# Side-chain swaps in a nanobody against a Bacillus cereus group core-binding (CB) domain-containing protein

Target sequence: MALLRFMIKDYLEDKELSGLAPRTIQSYGDTLNEFSRWLVAEKEIINIEDITPPVIKSYLLYCSKERGNTVVTRNDKLQHLKTFFRYLEDEDIIGIRSNPTHKLKPAKTDKIIKVYSDEQIK

Starting nanobody (numbered sequentially, not by an antibody scheme): QVQLQESGGGLVQAGDSLRLSCTTSGSIFSGLSFGWFRQAPGEEREFGASISSLGLTLYADSVKGRFTISRDNAKNTVYLQMNSLKAEDTAVYYCAAIELYAGRREEWYDYWGQGTQVTVSS

Predicted structure:
């Protein structure tokens, strides 16, 4: 059992120790804190293993529709999530097959929307 | 189960310095991140400064260069050194703590002190 809140803290402290710029760490933290709180409030999810690709797609839809995020901002948040889950994968906290972000793609300013928006809505 | 107690507030003149303290009890201090927030009469509470469990600091633009947040893990105490105080710094100052990574958003903080009044006369 891996609690999401503890893993987010471990990840961000790892980036602090490795010398990543404070503003960049803050940007990651803003996304991960928002995601963590949204998961608890809307999905009652607190454990890493309960985070699935559909759950992440729902979060990104929330960012677009409820928070009014631009495509650029939403894609930045997806990238922050991908980087976090890769850290968990690299630390053997999750397996490669358990990374829920692996097949998620940014919604490009292009036409990708036609295909991925249908999946995001589902 | 974290309890926070602020102290060090008071009445000072513009240009003076003042040091606030926030003492914790109940949980392991070294694992927490902290923030100082303030609320002027009739205003919404606003972010002032934060410090991570590893010492990374972040400041609001309005206090940057004048305020310094620090922590002393041996004394379970967080400090806010306020220099060059202005009348606009008049507010109730709140210490807050979080087990996740500290940030600017007050809704992320789990534990709050009762506040200490700082009044700056001109």

All structures and effects on binding were computed predictions, not measurements.

Trial 1. Tyrosine was put in place of Trp108 in the binder's CDR3, which lay against target Asn33 and Arg37 and formed a backbone hydrogen bond with the latter. The swap was predicted to weaken binding relative to the starting design, which remained the parent. No reliable pose emerged, so contacts could not explain the loss.

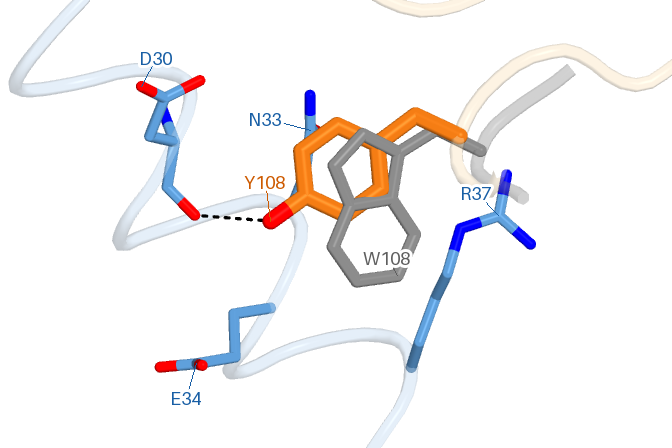
Tyrosine (orange) in place of Trp108 (gray), with target Asp30, Asn33, Glu34 and Arg37 (blue). In every panel, a dashed line is a polar contact in that particular model; the text goes by what most predictions agree on, which may be fewer bonds.

Trial 2. Aspartate was put in place of the same Trp108, beside target Asn33 and Arg37. This helped predicted binding, and the variant became the parent. Asp108 formed a salt bridge with target Arg37, while binder Arg104 gained contact with target Gln26 and a salt bridge to Asp30. Charge pairing probably suited this site better than either aromatic ring.

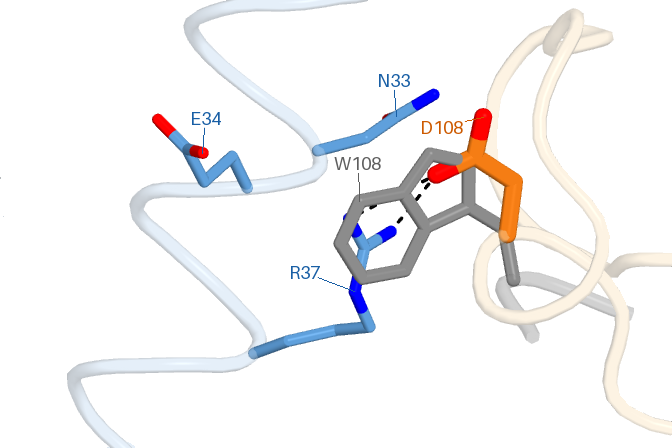
Aspartate in place of Trp108, with target Asn33, Glu34 and Arg37.

Trial 3. Asparagine was put in place of Leu56 (CDR2), and leucine in place of Ala102 (CDR3). Leu56 had rested on target Glu16 and Pro22, with a backbone hydrogen bond to Glu16; Ala102 had made one to target Gln26. Following these swaps, the modelled complex showed greatly impaired binding. The binder could not be placed with confidence. Lost nonpolar contact or crowding at position 102 may have been responsible.

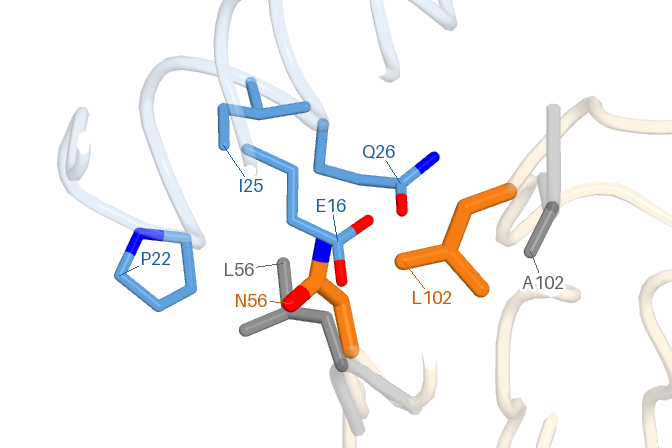
Asparagine in place of Leu56 and leucine in place of Ala102, overlaid on the parent's pose, with target Glu16, Pro22, Ile25 and Gln26.

Trial 4. Aspartate was put in place of Gly31 (CDR1), and threonine in place of Ser53 (CDR2). Gly31 had formed a backbone hydrogen bond with target Lys9, and Ser53 a hydrogen bond with target Glu13. The target was predicted to be engaged about as well as by the parent, which was retained. Thr53 kept the Glu13 bond, presumably through its hydroxyl, whereas Asp31 made no consistent contact.

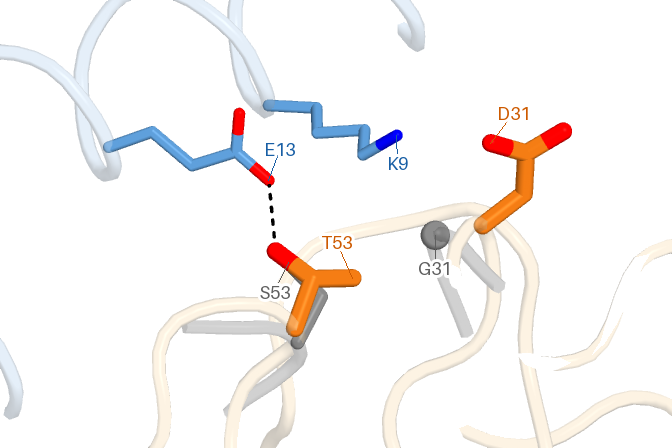
Threonine in place of Ser53 and aspartate in place of Gly31, with target Lys9 and Glu13.

Trial 5. Aspartate was put in place of Leu56, which touched target Glu16 and Pro22. Given this swap, the nanobody was expected to bind far worse. No dependable pose was found. A carboxylate here would plausibly repel Glu16 and cover the proline ring poorly.

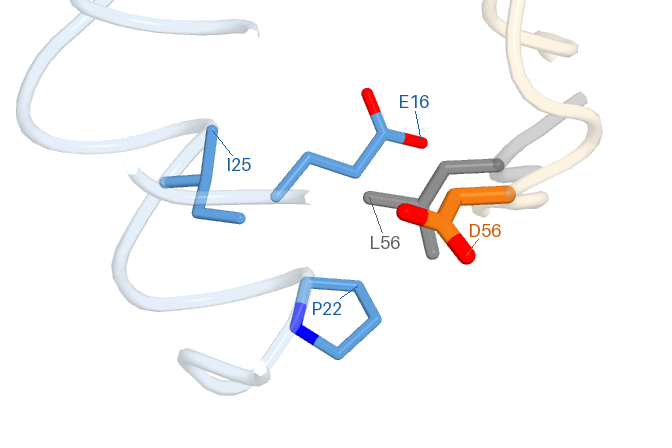
Aspartate in place of Leu56, with target Glu16, Pro22 and Ile25.

Trial 6. Phenylalanine was put in place of Leu58 (CDR2), which touched target Gln26, and serine in place of Arg105 (CDR3), which sat near target Arg37 and Arg67. The pair helped predicted binding and was carried forward. Phe58 reached target Pro22 as well as Gln26, and Ser105 only grazed Arg37. Binder Leu100 gained contact with target Phe6, while Arg104 hydrogen-bonded to Gln26 and settled against Asp30. Broader packing and relief of charge repulsion could each have contributed.

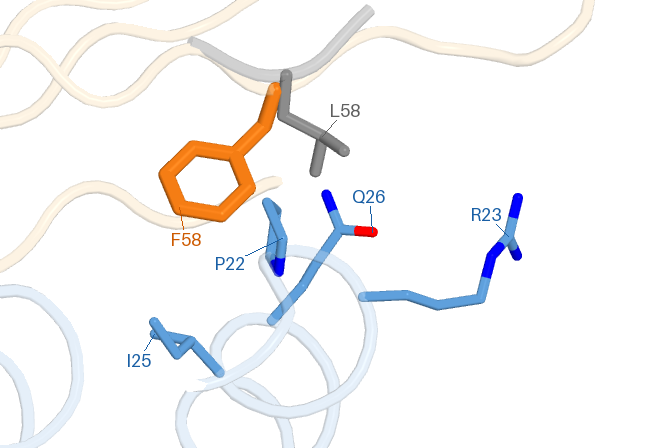
Phenylalanine in place of Leu58, with target Pro22, Arg23, Ile25 and Gln26.

Trial 7. Threonine alone was put in place of Ser53, the hydrogen-bond partner of target Glu13. The complex showed essentially unchanged predicted binding, and the parent was kept. The Glu13 bond persisted, although binder Arg104 lost its newly gained contacts. Either small hydroxyl side chain appeared adequate.

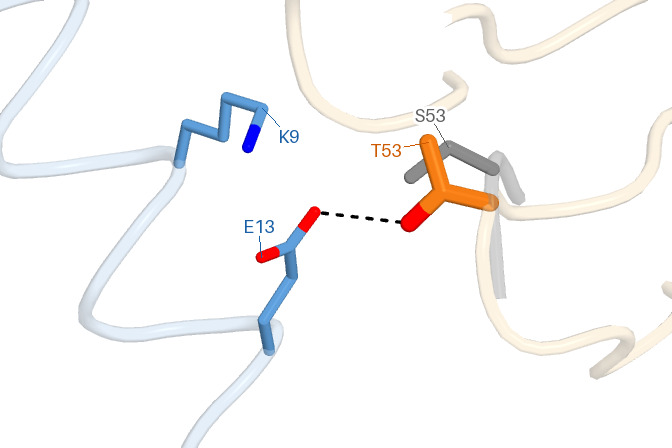
Threonine in place of Ser53, with target Lys9 and Glu13.

Trial 8. Valine was put in place of Phe58, which covered target Pro22 and Gln26, and histidine in place of Arg104 (CDR3), which hydrogen-bonded to Gln26 and formed a salt bridge with Asp30. In the prediction, the target was engaged far worse than by the parent. Val58 scarcely reached Gln26, and binder Leu100 left target Phe6. His104 hydrogen-bonded to Gln26 and Asp30 but made no salt bridge. Reduced packing, the missing charge or both probably mattered.

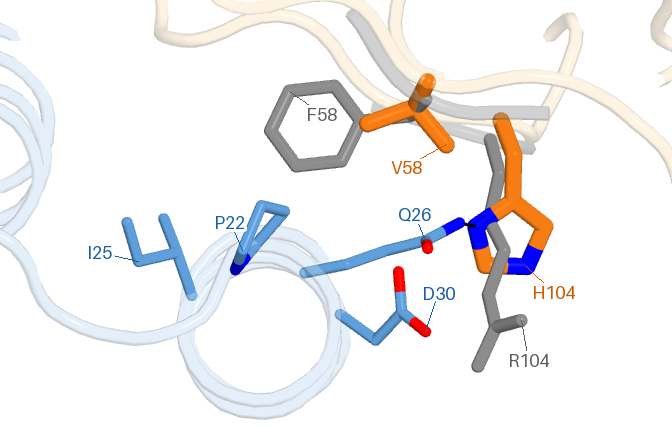
Histidine in place of Arg104 and valine in place of Phe58, with target Pro22, Ile25, Gln26 and Asp30.

Trial 9. Aspartate was put in place of Tyr101 (CDR3), and asparagine in place of Asp108. Tyr101 had lain against target Leu12, Glu13 and Ile25 and hydrogen-bonded to Glu16; Asp108 had touched Asn33 and paired with Arg37. With these swaps, the nanobody was predicted to bind far worse. Its pose was uncertain, but the pair removed both an aromatic ring and a salt-bridging charge, and either loss could have been costly.

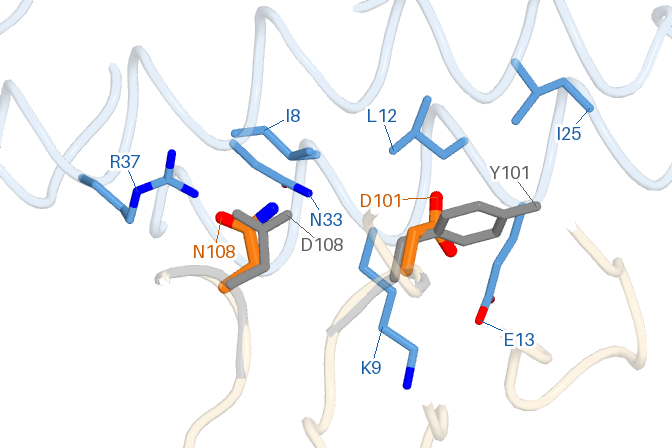
Aspartate in place of Tyr101 and asparagine in place of Asp108, overlaid on the parent's pose, with target Leu12, Glu13, Ile25, Asn33 and Arg37.

Trial 10. Asparagine was put in place of Phe58, and valine in place of Tyr101. Between them, the two rings had contacted target Leu12, Glu13, Glu16, Pro22, Ile25 and Gln26. The swaps severely hindered predicted binding. No trustworthy pose resulted. The smaller side chains probably covered these helical surfaces poorly, although their separate effects were unresolved.

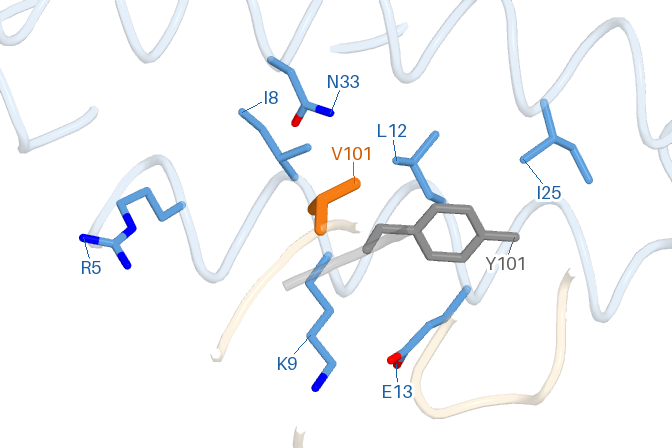
Valine in place of Tyr101, with target residues including Leu12, Glu13 and Ile25.

Trial 11. Valine was put in place of Glu99 (CDR3), which only brushed target Lys9. Following the swap, the complex showed greatly impaired computed binding. No pose was well defined, and so slight an original contact did not explain the loss. Glu99 may have complemented the positive charge of target Arg5 and Lys9, or supported the loop's shape.

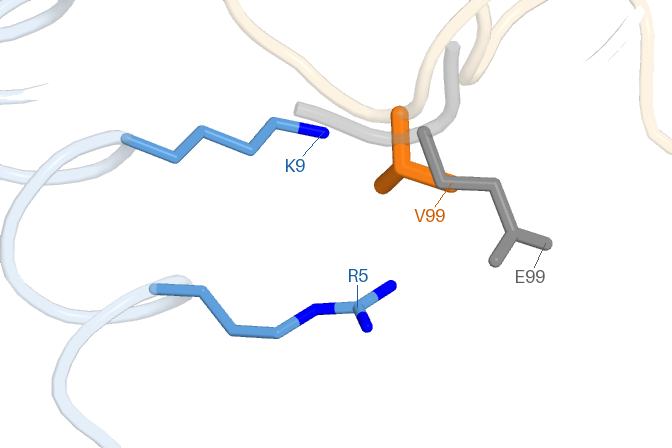
Valine in place of Glu99, overlaid on the parent's pose, with target Arg5 and Lys9.

Trial 12. Lysine was put in place of Phe58, which lay on target Pro22 and Gln26, and asparagine in place of Gly103 (CDR3), which lightly touched target Asn33. Predicted engagement was far worse than with the parent. Lys58 retained only Gln26, and binder Arg104 no longer rested against target Asp30. Asn103 hydrogen-bonded to Asp30 and the Gln26 backbone, and binder Asp108 to Asn33. The added bonds apparently could not offset lost packing or lost glycine flexibility.

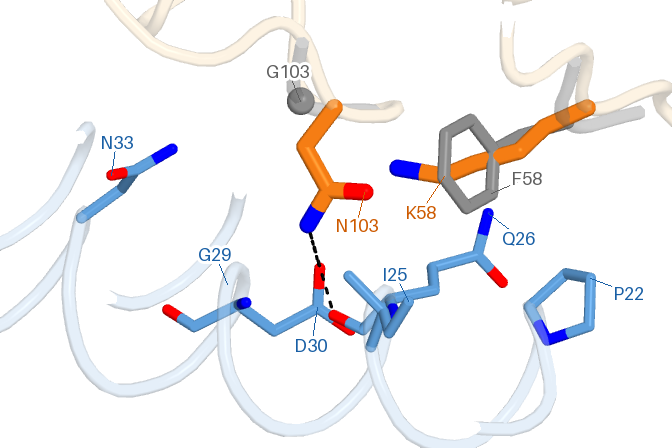
Lysine in place of Phe58 and asparagine in place of Gly103, with target Pro22, Gln26, Asp30 and Asn33.

Trial 13. Valine was put in place of Glu99, near target Lys9, and tryptophan in place of Asp108, the salt-bridge partner of target Arg37. The nanobody was expected to bind far worse. Val99 still grazed Lys9, which gained a hydrogen bond from binder Ser53. Trp108 covered target Asp30, Asn33 and Arg37 without a salt bridge, and binder Leu100 and Arg104 lost some packing. Trials 2 and 11 suggested that removing either acidic residue was unfavorable.

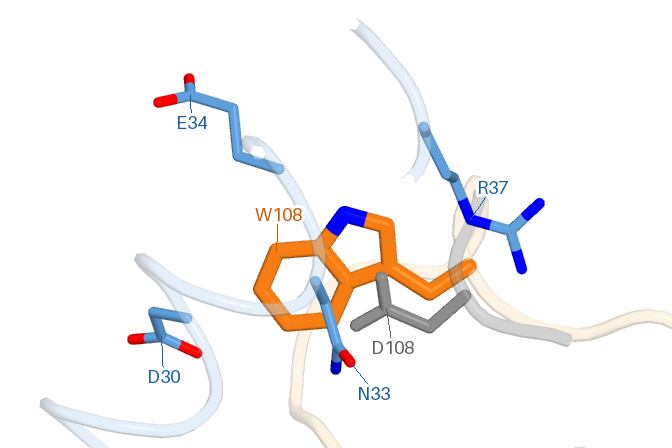
Tryptophan in place of Asp108, with target Asp30, Asn33, Glu34 and Arg37.

Trial 14. Isoleucine was put in place of Leu54 (CDR2), which rested on target Glu13, Glu16 and Leu17. This strongly hindered predicted binding. Ile54 touched the same residues, so local contacts offered no explanation. Binder Tyr101 gained a backbone hydrogen bond to target Asn33, but Leu100 lost target Phe6, and Arg104 lost its Gln26 bond and Asp30 packing. Branching nearer the backbone may have shifted the binder's fit.

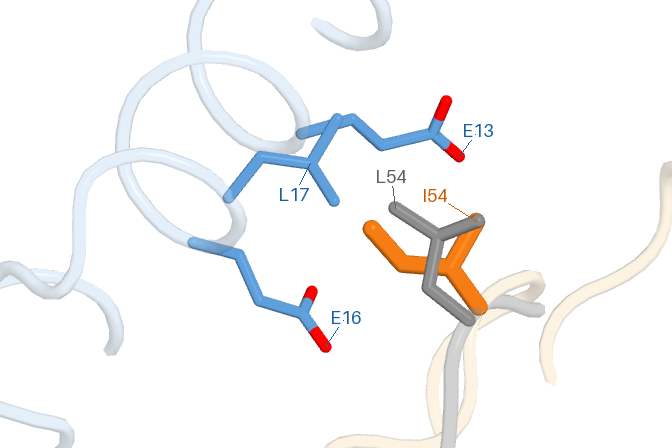
Isoleucine in place of Leu54, with target Glu13, Glu16 and Leu17.

Trial 15. Glycine was put in place of Ser53, and tryptophan in place of Tyr101; the old residues had hydrogen-bonded to target Glu13 and Glu16, respectively. The modelled complex showed impaired binding. Trp101 still lay against target Leu12 and Ile25, but both hydrogen bonds disappeared, as did packing between binder Arg104 and target Asp30. One or both hydroxyls probably mattered.

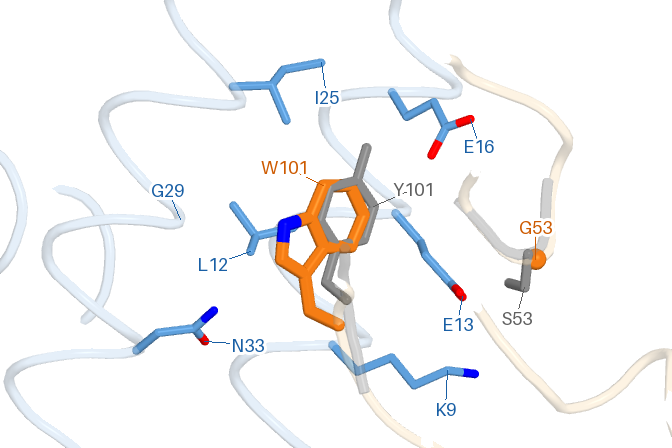
Tryptophan in place of Tyr101 and glycine in place of Ser53, with target Leu12, Glu13, Glu16 and Ile25.

Trial 16. Aspartate was put in place of Gly31, which in this parent only skimmed target Lys9, and glycine in place of Ile98 (CDR3), which had no consistent target contact. The target was predicted to be engaged better than by the parent, and both swaps were kept. Asp31 formed a backbone hydrogen bond with Lys9, while Gly98 made no lasting contact. Binder Leu100 moved from target Phe6 to Asn33 and Arg37, Tyr101 gained a backbone hydrogen bond to Asn33, and Arg104 lost its Asp30 packing. Gly98 may have let CDR3 resettle, but neither swap was tested alone.

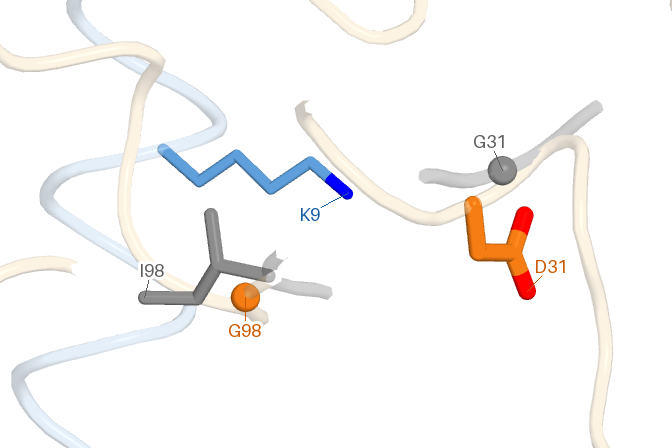
Aspartate in place of Gly31 and glycine in place of Ile98, with target Lys9.

The best design came from trial 16 and carried Asp31, Phe58, Gly98, Ser105 and Asp108. It was predicted to bind far better than the starting nanobody, with a confidently modelled interface.

Final sequence: QVQLQESGGGLVQAGDSLRLSCTTSGSIFSDLSFGWFRQAPGEEREFGASISSLGLTFYADSVKGRFTISRDNAKNTVYLQMNSLKAEDTAVYYCAAGELYAGRSEEDYDYWGQGTQVTVSS

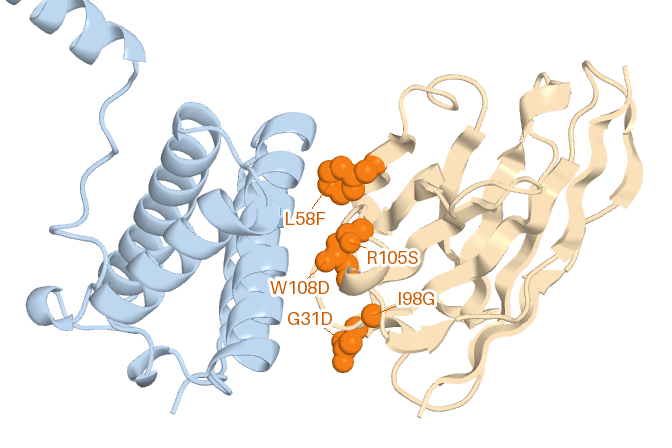
The final complex, with the target pale blue, the binder pale orange and side chains differing from the start as orange spheres.

Overall, the predictions favored nonpolar packing bordered by hydroxyls and matched charges. Binder Leu54, Leu56 and Phe58 covered the target from Glu13 to Gln26, while Tyr101 set its ring against Leu12 and Ile25 and hydrogen-bonded to Glu16. Small hydroxyl side chains at binder positions 52 and 53 bonded to target Glu16 and Glu13, with serine or threonine accepted at 53. In the final CDR3, Glu99 paired with target Arg5, Arg104 with Asp30, and both Glu107 and Asp108 with Arg37, beside the packing of Leu100. Phe58 with Ser105, and Asp31 with Gly98, were favored as pairs.

The predictions disfavored isoleucine at binder position 54, aspartate at 56, valine at 99 and aromatic residues at 108. On the less certain evidence of paired swaps, they also argued against small or polar residues at 58, replacement of Tyr101 or Arg104, and a positive charge at 105 facing the target's arginines.